# Minibinder design against a cyclic diguanosine monophosphate-binding protein

The target is a cyclic diguanosine monophosphate-binding protein from a Gammaproteobacteria bacterium.

Target sequence: MNSSNDTPERRRFTRVPFAARVILSNNTGIWHGDLMDISLRGLLMSRPKNWDGIINSECRVEISLERGGPSINVNGQIAHADEQMFGLRFEQIDVQSATHLRKLIALNLGDEYLLERELAELIKAHLTT

Starting binder sequence: QSLKEEIKQQYKYVMKNKKSKKHKKIVKKVVKKTEKKIKKVDKKEKKKLNMLLLYMYALLVPN

In silico complex, binder last:
């Protein structure tokens, strides 16, 4: 646990709790889990109970926002894992999924100014590296 | 190097024109052109530039 992440307003990027079905896939299989929270940079999901694969550098995640509705599709890496949860960092997303992600966070956060400032911070960080 | 600098200049341009009636159109045009260029770079750089581009696009008001 890092002390900088313990303050309510000083988390680096806002995570919104959101319940959704998640399909995780890679070259060895397809698994199902439940979304716990999501941000502009990544997500936290339940570890699939039948997971016996190898955590690899690339995976795909499909988040079903509602029954019969749109999905968010993301390629990323599992950044950490324990017995209960997978944390995934986004590495590639298309424009349509990014639009859905932004809308999801904005609606659940209720603070467009904070969201815009987080986006600007992410842009600035990528420009300096 | 030149593509990253080009993206940086486009970001500054877009932010300078944020209040323009043409803002959304400008951003969409910039994103589309830049996406095509990103497809031509190596895989490691492609990932970094893709997220940068999509964060820039997401700065648009929701639509």
């Amino acid at each position: 646990m890092n002390s900088s992440n313990d303050t309510p307003e000083r988390r680096r990027f806002t995570r919104v709790p959101f319940a959704a079905r998640v399909i995780l896939s890679n070259n060895t299989g397809i698994w199902h889990g439940d979304l716990m929270d999501i941000s502009l940079r990544g997500l936290l999901m339940s570890r699939p109970k039948n997971w016996d694969g190898i955590i690899n550098s690339e995976c795909r995640v499909e988040i079903s926002l509602e029954r019969g509705g749109p999905s968010i599709n993301v390629n990323g890496q599992i950044a950490h894992a324990d017995e209960q949860m997978f944390g995934l960092r986004f590495e590639q997303i298309d424009v349509q999924s990014a639009t859905h992600l932004r809308k999801l966070i904005a609606l659940n956060l209720g603070d467009e100014y904070l969201l815009e400032r987080e986006l600007a911070e992410l842009i600035k960080a990528h420009l300096t590296t | 190097q030149s593509l990253k600098e080009e993206i940086k200049q486009q970001y500054k341009y877009v932010m300078k024109n944020k209040k323009s009636k043409k803002h959304k159109k400008i951003v969409k045009k910039v994103v589309k052109k830049t996406e095509k260029k990103i497809k031509k770079v190596d895989k490691k750089e492609k990932k970094k530039l893709n997220m940068l581009l999509l964060y820039m696009y997401a700065l648009l008001v929701p639509n």

All structures and binding outcomes here are computational predictions, and none has been measured.

Design 1. L59Y replaces a leucine in helix 3 of the starting binder, which has no reliable pose from which to read contacts. Predicted binding is stronger, and this design becomes the current lead. Tyr59 lies against target Glu116, Leu119 and Ile123. Its broad ring probably covers this partly hydrophobic helix face better than leucine can.

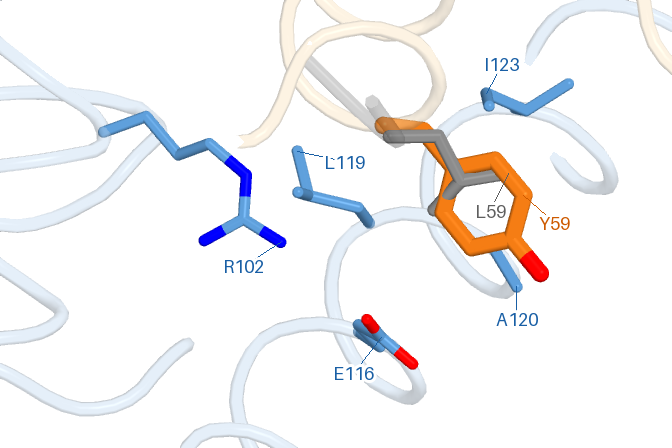
L59Y beside target Glu116, Leu119 and Ile123, with the old side chain in gray, the new one in orange and target residues in blue. Dashes in these pictures mark polar contacts in a single prediction; the text counts only contacts that most of the models share.

Design 2. K48N changes a helix 3 lysine that only grazes target His126. The predicted effect is strongly positive, and the replacement is kept. Asn48 hydrogen-bonds to both the backbone and side chain of target His126 and rests against target Thr129. Binder Met51 also gains contact with that histidine, while binder Lys4 loses its bond to the histidine's backbone. A short amide seems to place its donor and acceptor where the long, flexible lysine cannot.

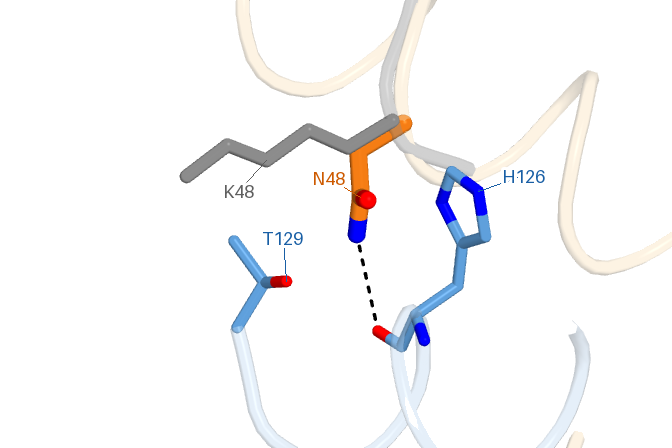
K48N with target His126 and Thr129.

Design 3. N50H alters a helix 3 asparagine that touches target Gln92 and hydrogen-bonds to the backbone of target Ile93. Predicted binding is about the same, so the current lead stands. His50 makes the same contacts, although binder Leu54 no longer touches target Asp94. The imidazole apparently substitutes for the amide without adding anything.

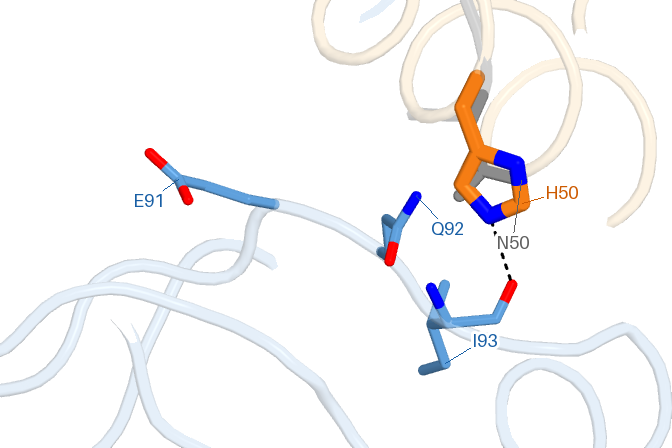
N50H beside target Glu91, Gln92 and Ile93.

Design 4. L52A shortens a helix 3 leucine seated among target Ile123, His126 and Leu127. Predicted binding is much weaker, and Leu52 stays. The complex can no longer be modelled with confidence. A methyl group is probably too small to fill this largely hydrophobic patch.

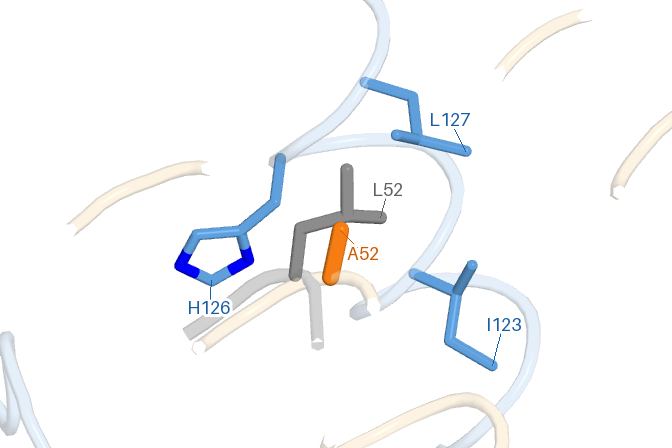
L52A with target Ile123, His126 and Leu127.

Design 5. L52E/A58D changes the same leucine along with Ala58, farther along helix 3, which touches target Arg102 and Leu119 and hydrogen-bonds to that arginine through its own backbone. The pair has a large negative predicted effect and is dropped. No dependable pose emerges. Burying carboxylates against hydrophobic side chains is likely costly, even with an arginine nearby, but the share due to each replacement is unknown.

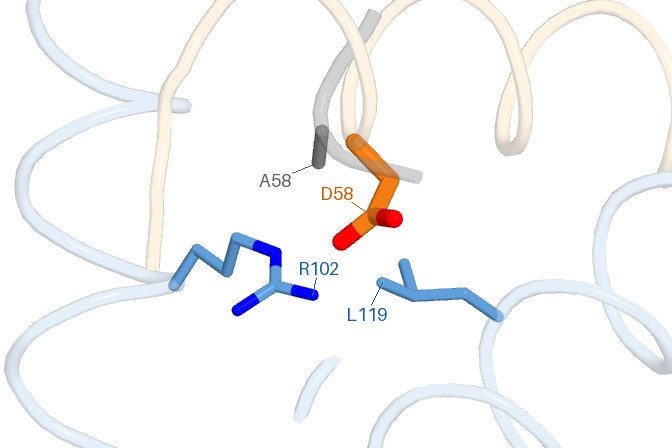
A58D, laid onto the earlier design's pose, with target Arg102 and Leu119.

Design 6. Y11E replaces a helix 1 tyrosine that leans on target Ile123. Predicted binding is far weaker, leaving the current lead in place. The binder's placement becomes uncertain. Glutamate is presumably a poor cover for the isoleucine, and losing the ring may also loosen packing between the binder's own helices.

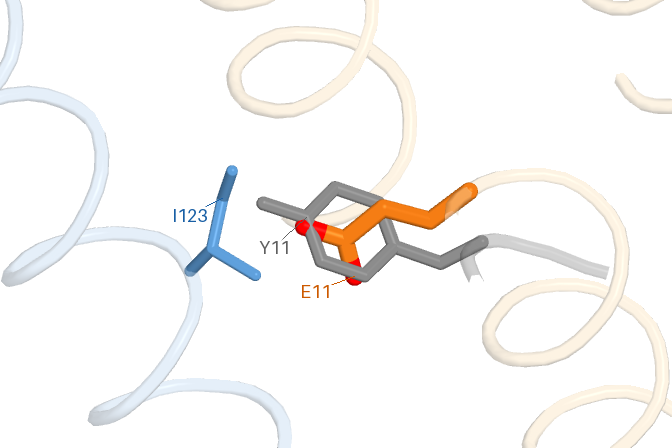
Y11E next to target Ile123.

Design 7. K18R changes a loop lysine that has no consistent contact with the target. The predicted effect is neutral, and the replacement is not adopted. Arg18 just brushes target Glu116, probably too loosely for the opposite charges to contribute much.

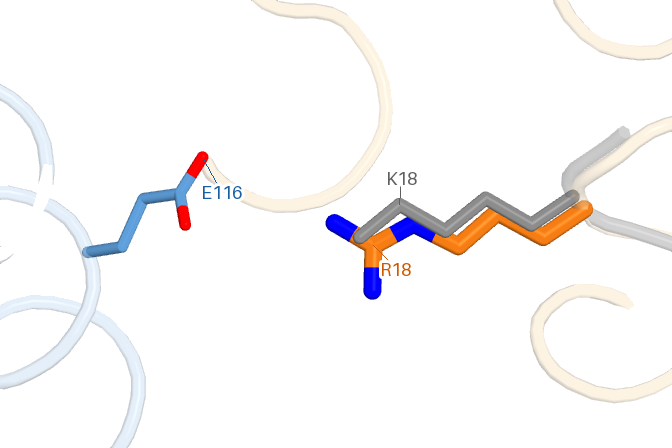
K18R with target Glu116.

Design 8. L54A trims a helix 3 leucine that lies across target Ile93, Asp94, Val95 and Ala98. Predicted binding hardly changes, and the current lead is retained. Ala54 touches only Ile93 of that group. Elsewhere, binder Lys4 gains a hydrogen bond to the backbone of target Leu127, binder Val31 meets target Val95, and binder Lys47 shifts its packing from target Glu91 to Gln92. Binder Tyr11 and Asn50 lose their packing against target Ile123 and Gln92, respectively. The gains may offset the losses as the interface readjusts.

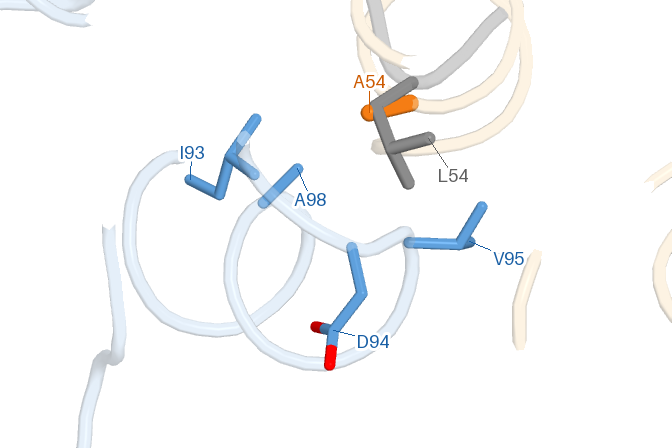
L54A with target Ile93, Asp94, Val95 and Ala98.

Design 9. K4R swaps a helix 1 lysine that rests on target Leu127 and hydrogen-bonds to the backbone of target Thr129. The predicted effect is strongly negative, so Lys4 remains. Arg4 bonds to the backbones of target His126 and Thr129 but leaves Leu127. Meanwhile, binder Asn48 loses its bond to the His126 backbone and its contact with Thr129. The bulkier guanidinium group may compete with Asn48, displacing more valuable interactions than it adds.

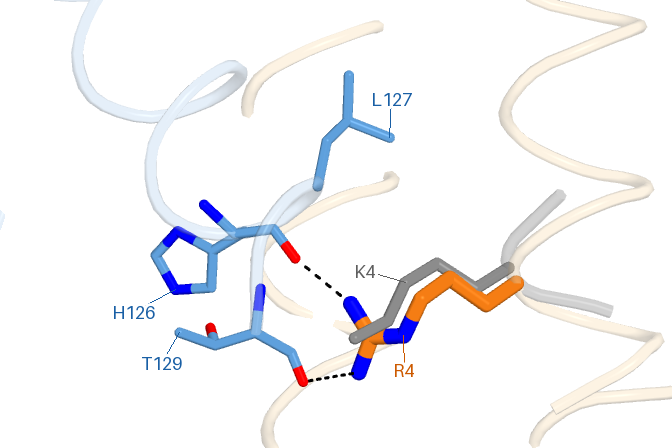
K4R beside target His126, Leu127 and Thr129.

Design 10. Y59L restores the starting leucine where tyrosine contacts target Glu116, Leu119 and Ile123. Predicted binding is weaker, and Tyr59 is kept. Leu59 reaches the same residues, so the partners alone do not explain the difference. As in design 1, the ring may cover them more fully.

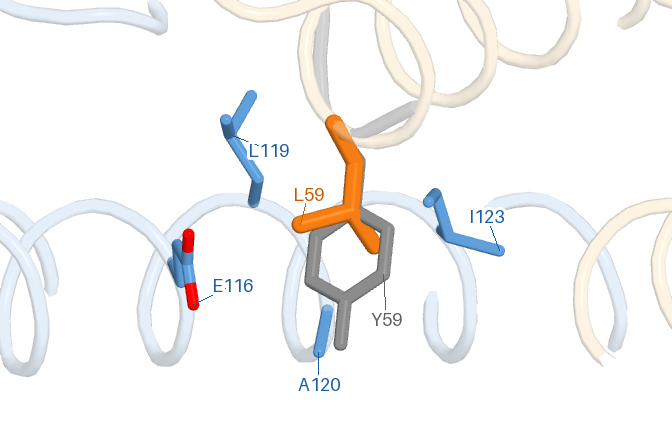
Y59L with target Glu116, Leu119, Ala120 and Ile123.

Design 11. K8M replaces a helix 1 lysine lying against target Leu127. Much weaker predicted binding rules the replacement out. Met8 still touches that leucine, and the contacts offer no explanation. Lysine's charge might matter near the acidic target helix, but that is conjecture.

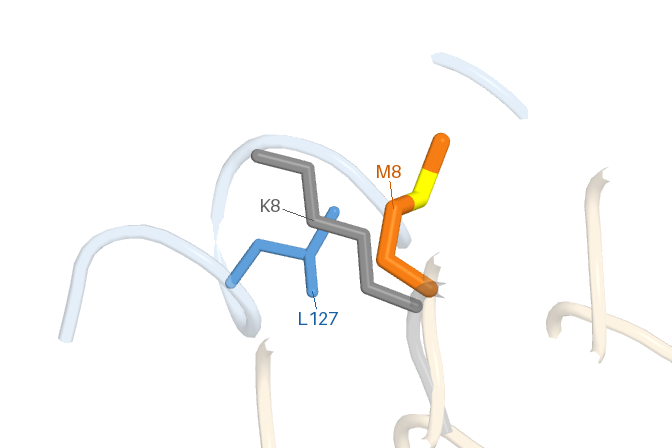
K8M next to target Leu127.

Design 12. Y55Q changes a helix 3 tyrosine that nestles among target Leu40, Leu119, Leu122 and His126 and hydrogen-bonds to the Leu40 backbone. The predicted effect is sharply negative, and Tyr55 stays. The variant lacks a trustworthy pose. Glutamine can form hydrogen bonds, but it probably has neither the reach nor the nonpolar surface that this leucine-lined site favors.

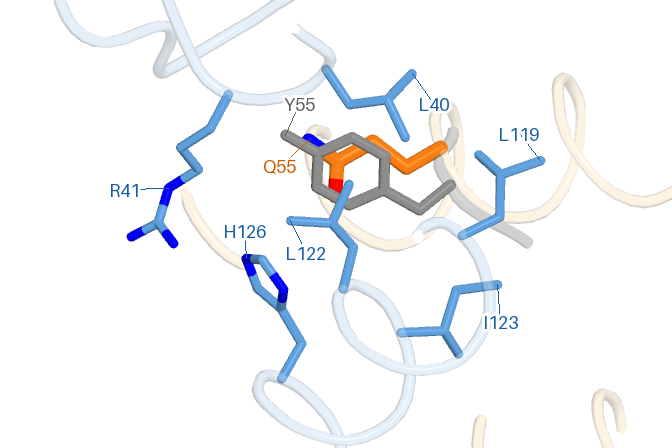
Y55Q among target Leu40, Leu119, Leu122 and His126.

Design 13. K43H/N50Q alters helix 3 at Lys43, which forms a salt bridge with target Glu58, and at Asn50, which contacts target Gln92 and bonds to the Ile93 backbone. Predicted binding is far weaker, and neither replacement is carried forward. His43 has no lasting target contact, while Gln50 still touches Gln92 but loses the hydrogen bond. A mostly neutral histidine is a poor salt-bridge partner, and a longer amide may be misaligned. Either or both could be responsible.

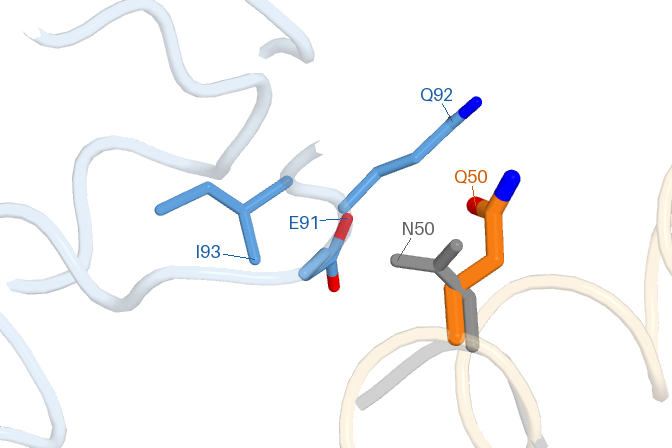
N50Q with target Glu91, Gln92 and Ile93.

Design 14. L54A/A58L removes the leucine facing target Ile93, Asp94, Val95 and Ala98 and adds one a helical turn later, where alanine touches target Arg102 and Leu119. The predicted effect is positive, making this the current lead. Leu58 keeps the alanine's contacts, including the backbone hydrogen bond, and also reaches target Ala98, while Ala54 only skims Ile93. Binder Met56 gains contact with target Leu127, and binder Asn50 loses its bond to target Ile93. Since L54A alone is neutral, the gain likely comes from Leu58 filling more space, though it may need the room that Ala54 leaves.

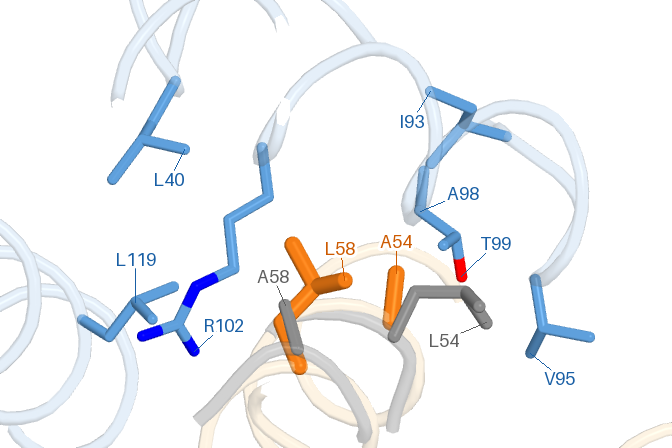
L54A/A58L with target Ile93, Val95, Ala98, Arg102 and Leu119.

Design 15. K18R is now made on the new lead, whose loop lysine also has no persistent target contact. Predicted binding is essentially unchanged, and Lys18 stays. Arg18 again makes only glancing contact with target Glu116, suggesting that this position is peripheral.

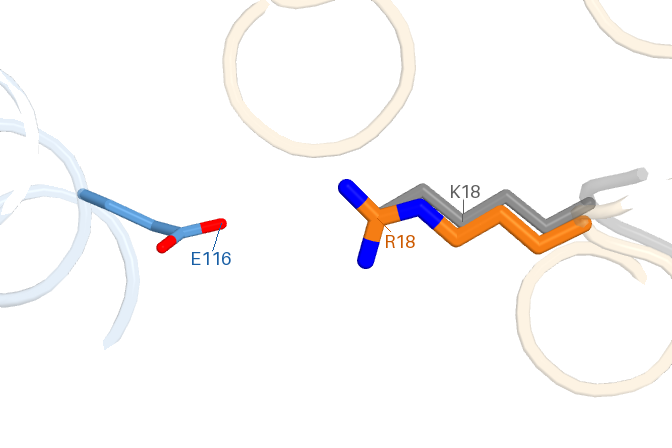
K18R beside target Glu116.

Design 16. N48K restores lysine where asparagine hydrogen-bonds to target His126 and sits against it and Thr129. Predicted binding is weaker, so Asn48 is retained. Lys48 scarcely reaches the histidine. Binder Lys4 gains bonds to the backbones of target His126 and Leu127, and binder Asn50 regains its bond to target Ile93, but these apparently cannot make up for the asparagine's fit.

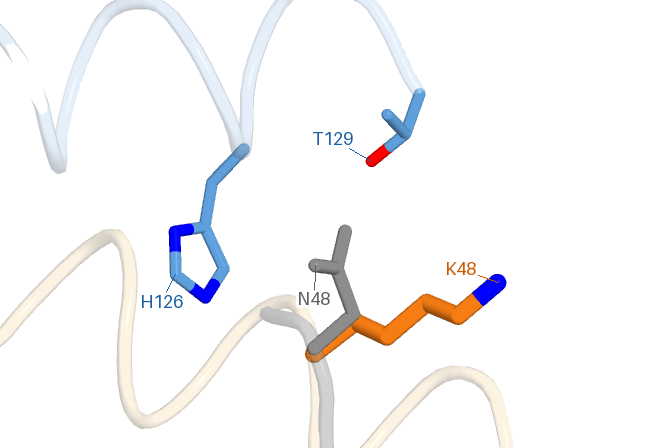
N48K with target His126 and Thr129.

The best overall is design 14, which carries K48N/L54A/A58L/L59Y. It has a confidently modelled interface and much stronger predicted binding than the starting binder.

Final binder sequence: QSLKEEIKQQYKYVMKNKKSKKHKKIVKKVVKKTEKKIKKVDKKEKKNLNMLLAYMYLYLVPN

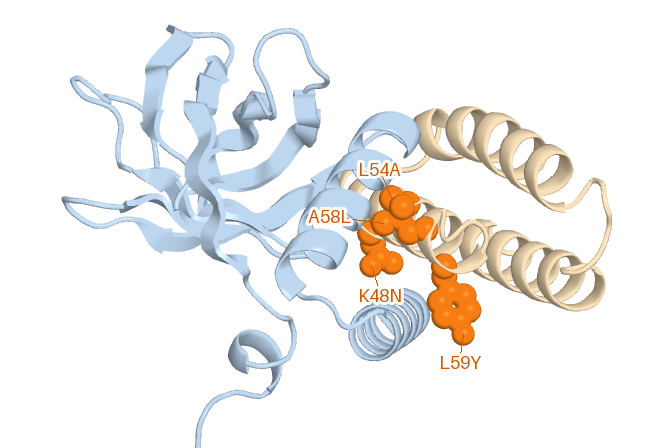
The whole final complex, with the target in pale blue, the binder in pale orange and the side chains of K48N/L54A/A58L/L59Y as orange spheres.

Against this target, the predictions favor a binder helix that lays large hydrophobic and aromatic side chains along the target helix spanning Glu116 to Leu127. On the binder, that means leucine at 52, tyrosine at 55 to reach the target Leu40 backbone, tyrosine over leucine at 59, and leucine at 58 paired with alanine at 54. Binder Met51, Met56 and Tyr57 extend this surface, though their importance is untested.

Around that core, the predictions favor asparagine at binder position 48 to hydrogen-bond with target His126, supported by Lys4, Lys8 and Tyr11 from helix 1. Binder Lys43 and Lys47 form modelled salt bridges with target Glu58, and Lys47 also with target Glu91, but neither lysine is tested alone. Binder position 50 accepts asparagine or histidine, and position 18 accepts lysine or arginine.

The predictions disfavor shrinking binder Leu52, exchanging the Tyr11 or Tyr55 ring for a smaller polar side chain, and the pairs L52E/A58D and K43H/N50Q. Even K4R, which keeps the charge, and K8M, which roughly keeps the shape, carry large predicted costs.